Comparing antibody Fv variants against the mouse GAB3 PH domain

The target is the PH domain of mouse GRB2-associated-binding protein 3: DTVCMGWLIKSPPERKLQRYAWRKRWFVLRRGRMSGNPDVLEYYRNKHSNKPIRVIDLSECTVWKHAGPGFIRKEFQKNFVFIVKTTSRTFYLVAKTEEEMQVWVHSISQVCN

The starting Fv, with its heavy chain (HC) and light chain (LC) each numbered sequentially, is: VH: QVQLQESGPGLVKPSETLSLTCTVSGFSASKAVWHWVRQAPGKGLEWLGVIFSKDIAYYNTPFTSRLTISVDTSKNQFSLKLSSVTAADTAVYYCARLRSNSLDHWGQGTLVTVSS VL: EIVLTQSPDFQSVTPKEKVTITCRASQSVSSLVHWYQQKPDQSPKLLIKHASTLHSGIPSRFSGSGSGTDFTLTINSLEAEDAATYYCQQSYSFLSTFGQGTKLEIK

Structure prediction before any mutation:
């Protein structure tokens, strides 16, 4: 079932952060049912795509509001950034509003629980 | 079984640098997020900082000019350095693992006394 | 900075009674509040995560509730071994914070 969806800007892989573009992607958070399906975060090229670019297993994840300066590019420092750390990768995700960020952090934290 | 063990000198002179190491066994230091927390005698818990990866750490505001946290994945260790210490830095220092947003494993703690 | 204020600071309690400890956040932290128990001369121990989820190995007399700004730790039928200091912690922000602690003693 779809818990939350929307546009976010995502970081490139950690070893490519300096040289590669951050990408706008359509993200969909899906909760697995009691049938044993995993909870996943998917992202797509756009909202009309029928196949995700990536499906991210959230069985072990941690999510936070980003605080303070860091390696986040200056153009995003006035935006609302949150972090999803999974077993495979750490994602920095940029929302346009604080309310959008709060919805994502809340929704993902409920799935990680 | 995950275990965390703090180590380092128990006595540090004022103005010098306090240096501690947390050794991780039973789990890879690269796979989790690691925190340092301290507790002055008779006082509450004080969060010091967090390290996500070799290049990314964040520190509690009063410590941003004095505190460095680092990780050495080849030794499965992470470390704390606090410069220019005073008696106010006397505390038990804990390392802890963050998983799924909570601190699920803590070291036993090591007392560091700052005294002439 | 997100401030967590616990109430009460101290409570002297009778065995087998119900104990309630509160934690109030200065701003919403979703359900990202966790409770720790610390006995004298010991490290803190995780009791409750994500406001209400009992950590593995923790007795069922402990429970937690809350979301947003108001959180509660409850001990049903207090036992002598529950004498300790209890801390709440928020992990909504990287700049994590702890409440000031609540000390429970047995009458």
């Amino acid at each position: 079932d779809t818990v939350c969806m929307g546009w976010l800007i995502k970081s490139p892989p950690e070893r490519k952060l300096q040289r590669y573009a951050w990408r706008k992607r359509w993200f969909v958070l899906r909760r697995g049912r009691m049938s044993g399906n995993p909870d996943v975060l998917e992202y797509y090229r756009n909202k009309h795509s029928n196949k995700p670019i990536r499906v991210i297993d959230l069985s072990e994840c941690t999510v936070w509001k980003h605080a303070g300066p860091g390696f986040i590019r200056k153009e995003f420092q006035k935006n609302f950034v949150f972090i999803v750390k999974t077993t495979s990768r750490t994602f920095y995700l940029v929302a346009k509003t604080e309310e959008e960020m709060q919805v994502w952090v809340h929704s993902i934290s409920q799935v990680c629980n | 079984q995950v275990q965390l063990q703090e180590s380092g000198p128990g006595l540090v002179k004022p103005s010098e640098t306090l240096s501690l190491t947390c050794t991780v066994s039973g789990f890879s230091a690269s796979k989790a997020v690691w925190h340092w927390v301290r507790q002055a005698p008779g006082k509450g818990l004080e969060w010091l900082g967090v390290i996500f990866s070799k290049d990314i750490a964040y520190y509690n505001t009063p410590f941003t000019s004095r505190l460095t946290i680092s990780v050495d994945t080849s030794k499965n260790q992470f470390s704390l350095k606090l410069s220019s210490v005073t008696a106010a830095d006397t505390a038990v220092y804990y390392c802890a693992r963050l998983r799924s947003n909570s601190l699920d494993h803590w070291g036993q703690g090591t007392l560091v006394t700052v005294s002439s | 900075e997100i401030v967590l204020t616990q109430s009460p600071d101290f409570q002297s309690v009778t065995p087998k009674e119900k104990v309630t400890i509160t934690c109030r956040a200065s701003q919403s932290v979703s359900s990202l509040v966790h409770w720790y128990q610390q006995k004298p001369d010991q490290s803190p121990k995780l009791l409750i995560k994500h406001a209400s989820t009992l950590h593995s190995g923790i007795p069922s007399r402990f429970s937690g509730s809350g979301s947003g700004t108001d959180f509660t730790l409850t001990i049903n039928s207090l036992e002598a071994e529950d004498a300790a200091t209890y801390y709440c912690q928020q992990s909504y922000s990287f700049l994590s914070t702890f409440g000031q602690g609540t000390k429970l003693e047995i009458k």

Every structure and binding effect described here is computed rather than measured.

Step 1 is LC F94W, in CDR-L3. The phenylalanine rests against target W64, H66 and I83, and its backbone hydrogen bonds to that of target K65. This change is predicted to worsen binding greatly. The variant cannot be placed reliably on the target, so it is only an inference that the indole is too bulky here. The starting design remains the incumbent.

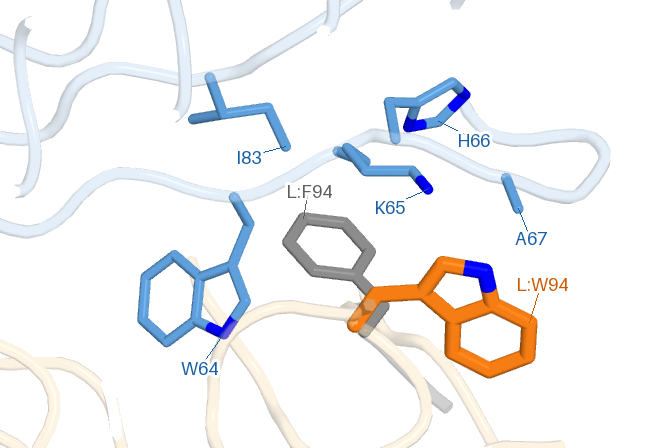
LC F94W, with the old side chain in gray, the new one in orange, and target W64, K65, H66, A67 and I83 in blue. Only one of the repeated predictions is pictured each time, with dashes for its possible hydrogen bonds; the text goes by what most predictions agree on, which may be fewer bonds.

Step 2 is HC A32Q/LC S31T, in CDR-H1 and CDR-L1. The alanine only grazes target K85, as the serine does target Q110. With both changes in place, predicted binding improves, and the pair is carried forward. LC T31 hydrogen bonds to target Q110, while HC Q32 finds no lasting partner. Target N113 also trades its contacts with LC H50 and LC T53 for one with HC S100. The threonine's bond may explain the gain, but neither change is tested alone.

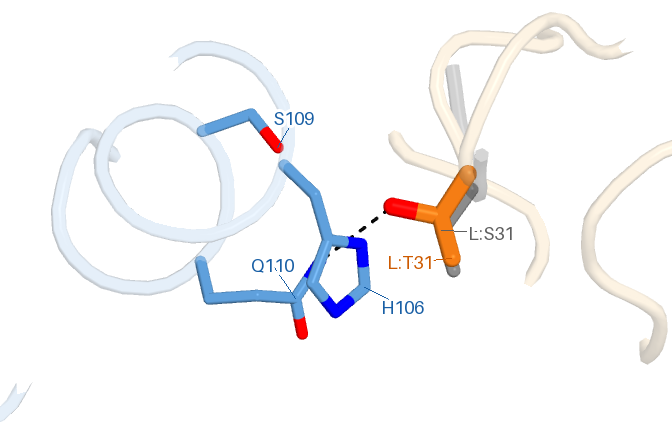
LC S31T beside target H106, S109 and Q110.

Step 3 is HC N101Y, in CDR-H3. The asparagine lies against target T62, bonds to it through its own backbone, and hydrogen bonds to the backbone of target V63. The tyrosine sequence is predicted to bind far more loosely than the incumbent and is dropped. No dependable complex emerges. A large ring probably cannot replace a short amide so close to the target's strand.

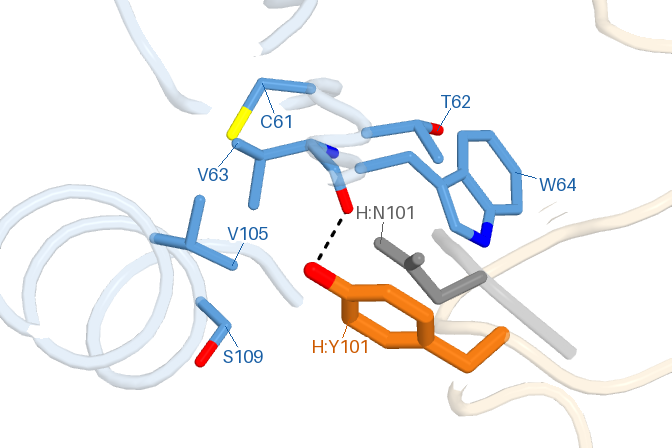
HC N101Y with target T62, V63, W64 and V105.

Step 4 is LC L32F, at a CDR-L1 leucine that leans on S109 in the target's helix. This variant's affinity is estimated to be far below the incumbent's. Its binding geometry is uncertain, though a rigid aromatic ring may simply need more room than the helix allows.

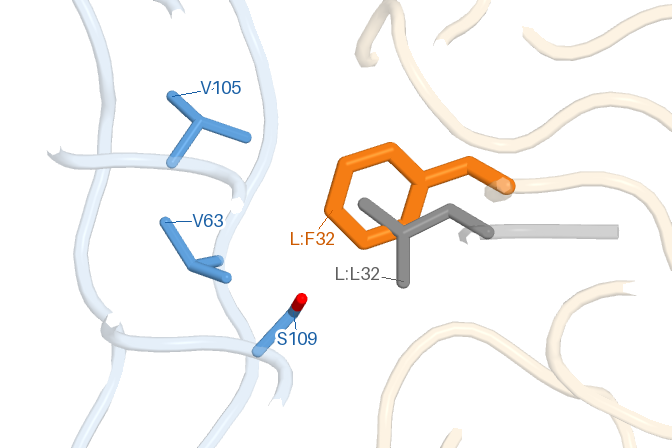
LC L32F near target V63, V105 and S109.

Step 5, LC L32A, replaces the same leucine against target S109. Given the alanine, the model expects greatly diminished binding. Again there is no trustworthy arrangement to inspect. A methyl group presumably leaves a gap, and together with step 4 this suggests a site sensitive to size in both directions. The leucine stays.

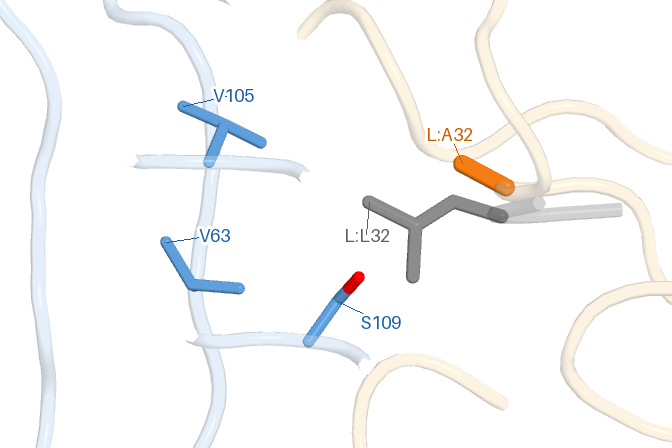
LC L32A laid onto the earlier design's pose, with target V63, V105 and S109.

Step 6 is LC S30D, in CDR-L1, where the serine touches and hydrogen bonds to target H106. By the model's reckoning, this is a much weaker binder than the incumbent, so the serine is kept. The new contacts cannot be assigned. Aspartate adds a charge that is costly to bury and cannot donate a hydrogen bond as a hydroxyl does, and either could matter.

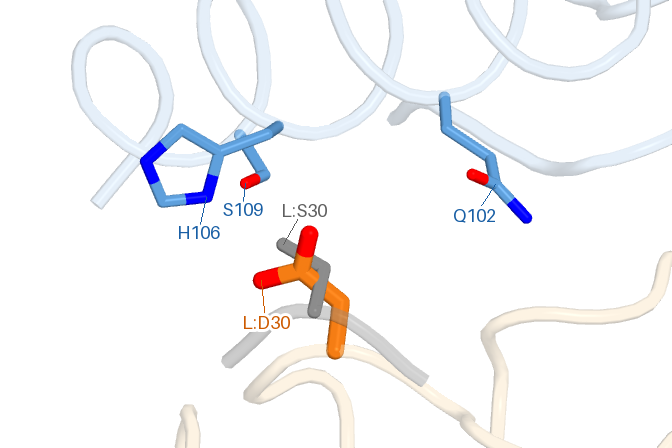
LC S30D alongside target Q102, H106 and S109.

Step 7 is HC L98S/LC L32I. The first leucine, in CDR-H3, contacts target W64, and the second contacts target S109. The pair is expected to worsen binding sharply and is discarded. The model settles on no clear complex. Serine gives up nonpolar surface and isoleucine moves a branch nearer the backbone, so either or both could spoil the fit.

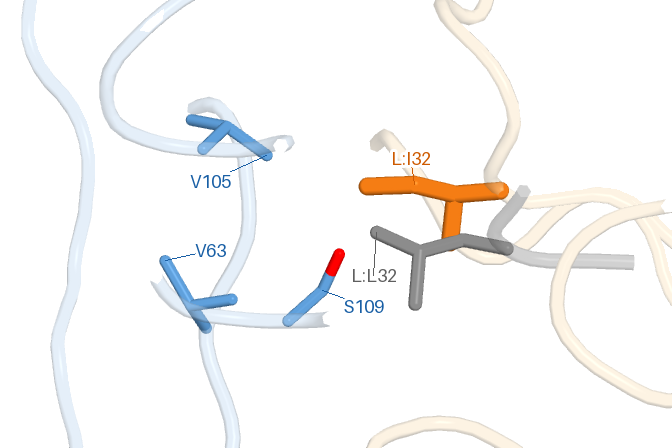
LC L32I with target V63, V105 and S109.

Step 8 is HC S100R, in CDR-H3. The serine touches target N113 and bonds to that residue's backbone, while its own backbone bonds to target T62. With arginine in place, the Fv is predicted to bind far better, and it becomes the incumbent. HC R100 keeps the bond to target T62, forms a salt bridge with E60, hydrogen bonds to the S59 backbone and lies against C112. LC H50 and LC T53 also regain their contacts with target N113. The likely advantage is a side chain long enough to bring a positive charge and hydrogen bond donors to this acidic loop.

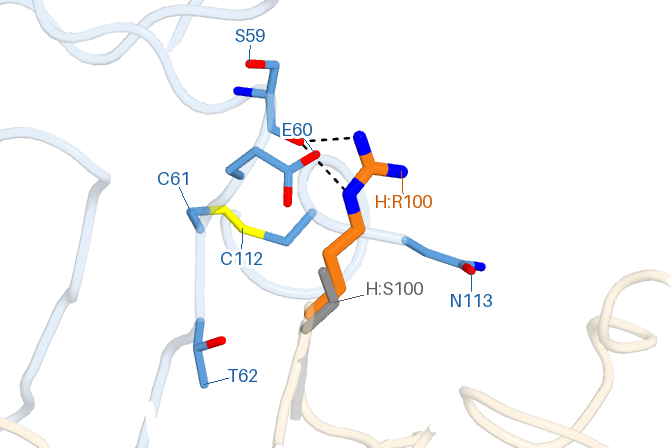
HC S100R among target S59, E60, T62, C112 and N113.

Step 9 is LC S93D, in CDR-L3, where the serine makes only glancing contact with target W64, K65 and A67. The new sequence is predicted to bind about as tightly as the incumbent and is not adopted. The aspartate forms a salt bridge with target K65 and touches A67, while HC Y58 and LC F94 reach target F71. The cost of stripping water from the charges may cancel what their pairing earns.

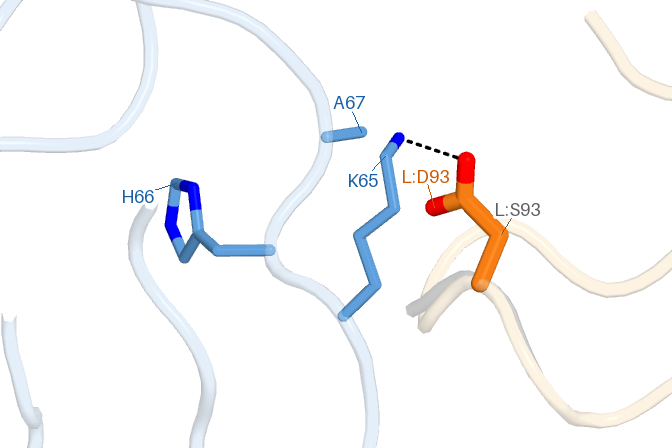
LC S93D next to target K65, H66 and A67.

Step 10 is LC F94Y. In the incumbent, the phenylalanine contacts target W64 and I83 and pairs backbone to backbone with K65. Estimated affinity is close to that of the incumbent, which stands. The tyrosine keeps the backbone bond and meets target W64, H66 and A67, while HC F52 picks up target I83. The hydroxyl seems to be accommodated by rearranging contacts, with no net gain.

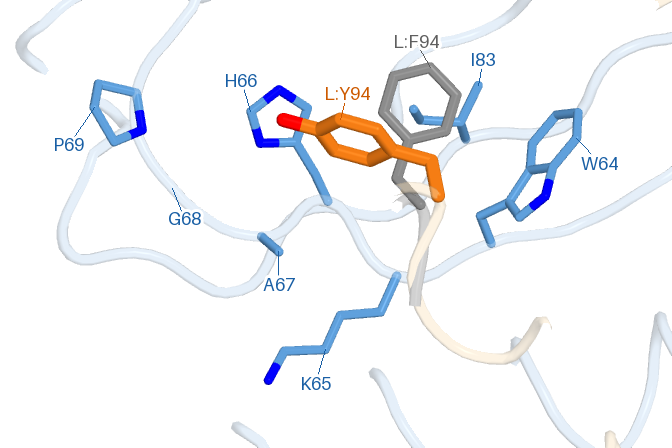
LC F94Y with target W64, K65, H66, A67 and I83.

Step 11 is LC F94I, replacing the same ring against target W64 and I83. Given isoleucine, the model expects improved binding, and this variant takes over as the incumbent. LC I94 retains both contacts and the backbone bond to target K65, and adds target H66 and A67. HC Y58 also settles against target H66. A compact, branched side chain probably fits this patch more comfortably than a ring, which agrees with the tryptophan and tyrosine results.

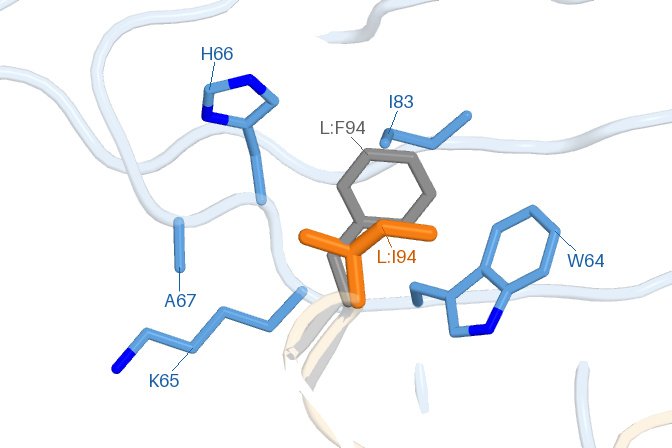
LC F94I with target W64, K65, H66, A67 and I83.

Step 12 is HC Y58W/LC L95G. The CDR-H2 tyrosine rests on target H66 and hydrogen bonds to it and to target Y92, while the CDR-L3 leucine touches target A67. The model rates this variant a weaker binder than the incumbent, so neither change is kept. The tryptophan bonds to the backbone of target A67 instead, the glycine makes no stable contact, and HC R100 gains a bond to the backbone of target N113. The lost hydroxyl, the lost leucine contact or a floppier loop could each contribute.

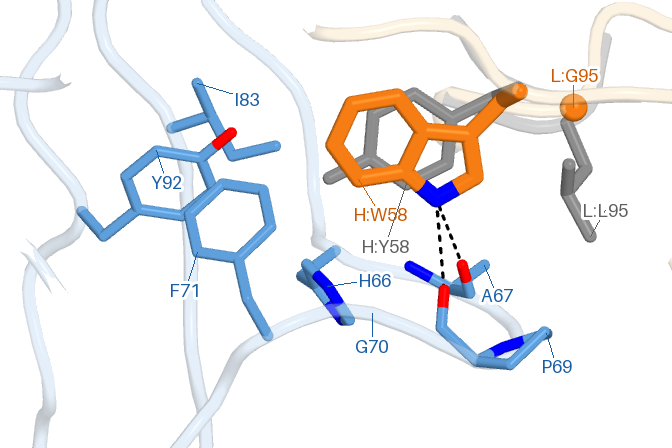
HC Y58W/LC L95G near target H66, A67, F71, I83 and Y92.

Step 13 is LC T31Y, at the threonine that hydrogen bonds to target Q110. This change is predicted to leave binding about where it is, and the threonine stays. The tyrosine spreads over target H106, S109 and Q110, with hydrogen bonds to S109, Q110 and N113. HC Y58 reaches target I83, and LC Q27 bonds to target K65. However, HC L98 leaves target T62 and W64, and HC R100 loses its backbone bond to target T62. Gains along the helix appear to be offset on the strand.

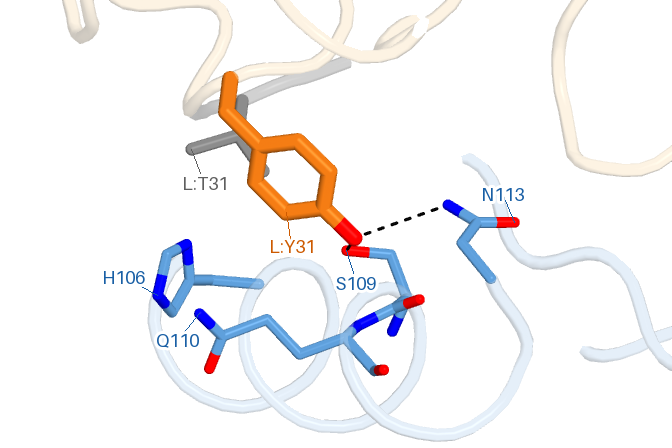
LC T31Y beside target H106, S109, Q110 and N113.

Step 14 is HC F52L, in CDR-H2, where the ring contacts target W64, K85 and T90. With leucine in place, modelled binding is much the same, and the incumbent holds. The leucine keeps only target W64, but HC I56 meets target T90, HC Y58 meets target I83, and the HC N101 backbone bonds to target T62. These adjustments may compensate for the smaller side chain.

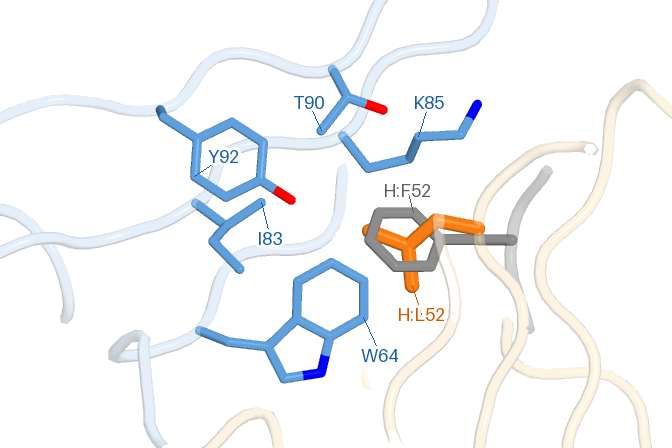
HC F52L with target W64, I83, K85 and T90.

Step 15 is HC S53E/LC I94V. The CDR-H2 serine just brushes target E14, while the isoleucine contacts target W64, H66, A67 and I83 and pairs with the K65 backbone. The sequence is predicted to bind with roughly unchanged tightness and is set aside. Valine preserves all of the isoleucine's contacts. The glutamate touches and hydrogen bonds to target T90, which HC F52 releases, while HC K31 bonds to target K85 and HC I56 meets target R15. Valine looks adequate, although opposing effects of the two changes cannot be excluded.

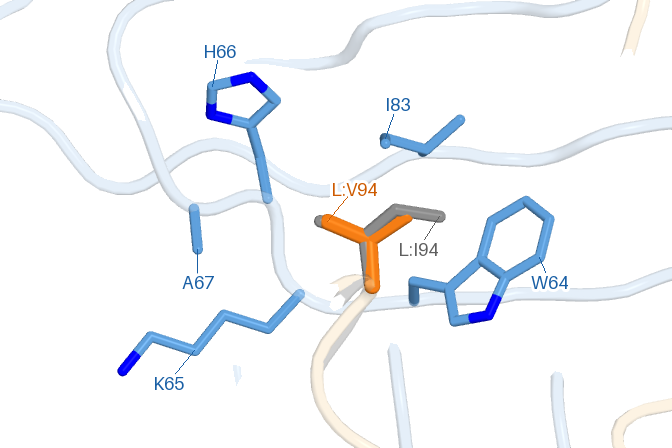
LC I94V among target W64, K65, H66, A67 and I83.

Step 16 is HC L98H, at the leucine lying against target T62 and W64. The variant's affinity is estimated to be near the incumbent's, so leucine is retained. Histidine keeps both contacts and adds a hydrogen bond to target T62, while HC R100 loses its backbone bond to that residue. It looks like an even trade, with a similarly sized side chain covering the same surface.

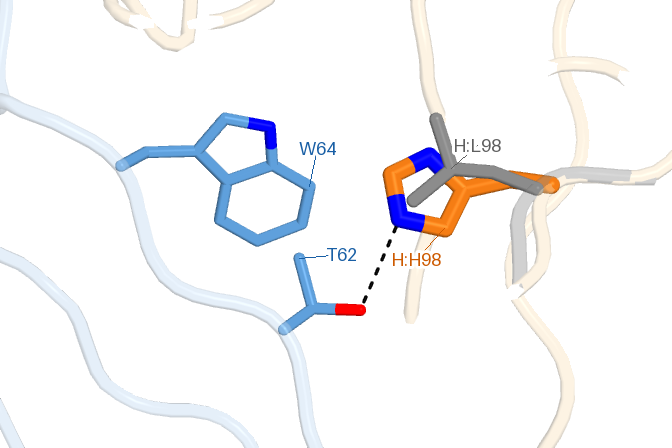
HC L98H next to target T62 and W64.

Step 17 is HC R99H/LC I94W. The CDR-H3 arginine forms a salt bridge with target E60, and the isoleucine sits among target W64, H66, A67 and I83. Given both changes, the model expects much poorer binding, and the incumbent stays. Histidine touches and hydrogen bonds to target E60 but makes no salt bridge. Tryptophan contacts target W64, H66, I83 and Y92 and bonds to the K65 and A67 backbones. Meanwhile HC F52 loses target K85 and T90, and HC Y58 loses its bond to target H66. Crowding by the indole would agree with step 1, but the missing charge may matter too.

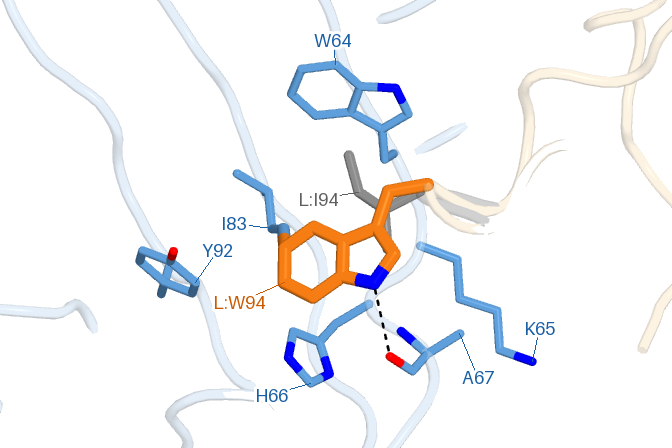
LC I94W with target W64, H66, A67, I83 and Y92.

Step 18 is HC F52H/LC T31Y. The phenylalanine lies against target W64, K85 and T90, and the threonine bonds to target Q110. By the model's reckoning, this is a far weaker binder than the incumbent. Histidine still touches target W64 and T90 and bonds through its backbone to K85, but the tyrosine reaches only target H106. HC N101 no longer rests on target T62, and LC S30 and LC T53 lose their bonds to target H106 and N113, respectively. Since LC T31Y alone is about neutral, suspicion falls on the more polar histidine or on the combination.

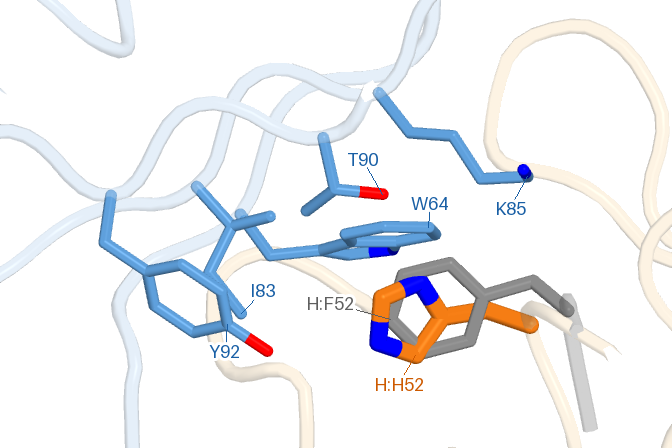
HC F52H near target W64, I83, K85 and T90.

The best design overall is the incumbent from step 11, which carries HC A32Q/S100R and LC S31T/F94I and is predicted to bind far better than the start: VH: QVQLQESGPGLVKPSETLSLTCTVSGFSASKQVWHWVRQAPGKGLEWLGVIFSKDIAYYNTPFTSRLTISVDTSKNQFSLKLSSVTAADTAVYYCARLRRNSLDHWGQGTLVTVSS VL: EIVLTQSPDFQSVTPKEKVTITCRASQSVSTLVHWYQQKPDQSPKLLIKHASTLHSGIPSRFSGSGSGTDFTLTINSLEAEDAATYYCQQSYSILSTFGQGTKLEIK

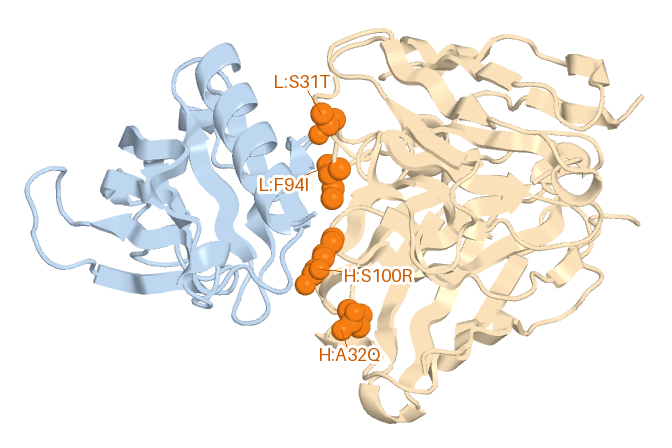
The whole final complex, with the target in pale blue, the binder in pale orange and the side chains that differ from the start as orange spheres.

The predictions favor a binder that follows the target's T62 to K65 strand and holds the surfaces on either side. HC R100, HC N101, LC Y92 and LC I94 hydrogen bond along that strand, while HC V33, HC F52, HC L98 and LC I94 surround target W64. LC position 94 does best with a compact, branched hydrophobic side chain. HC position 52 tolerates leucine, and HC position 98 tolerates histidine. At target E60, the preference is for long, positive side chains: HC R100 gives the largest predicted gain, and HC R99 forms a salt bridge beside it.

Along the target's helix, the favored pattern is a small hydroxyl at LC position 30, threonine or tyrosine at LC position 31, and leucine at LC position 32. HC Y58 and LC L95, by target H66 and A67, are worth keeping, though they are only tested together.

The predictions argue against tryptophan at LC position 94, tyrosine at HC position 101, aspartate at LC position 30, and either phenylalanine or alanine at LC position 32. They also give little reason to chase extra contacts for their own sake, since a new salt bridge or hydrogen bond often leaves expected binding unchanged, particularly when it costs a contact on the central strand.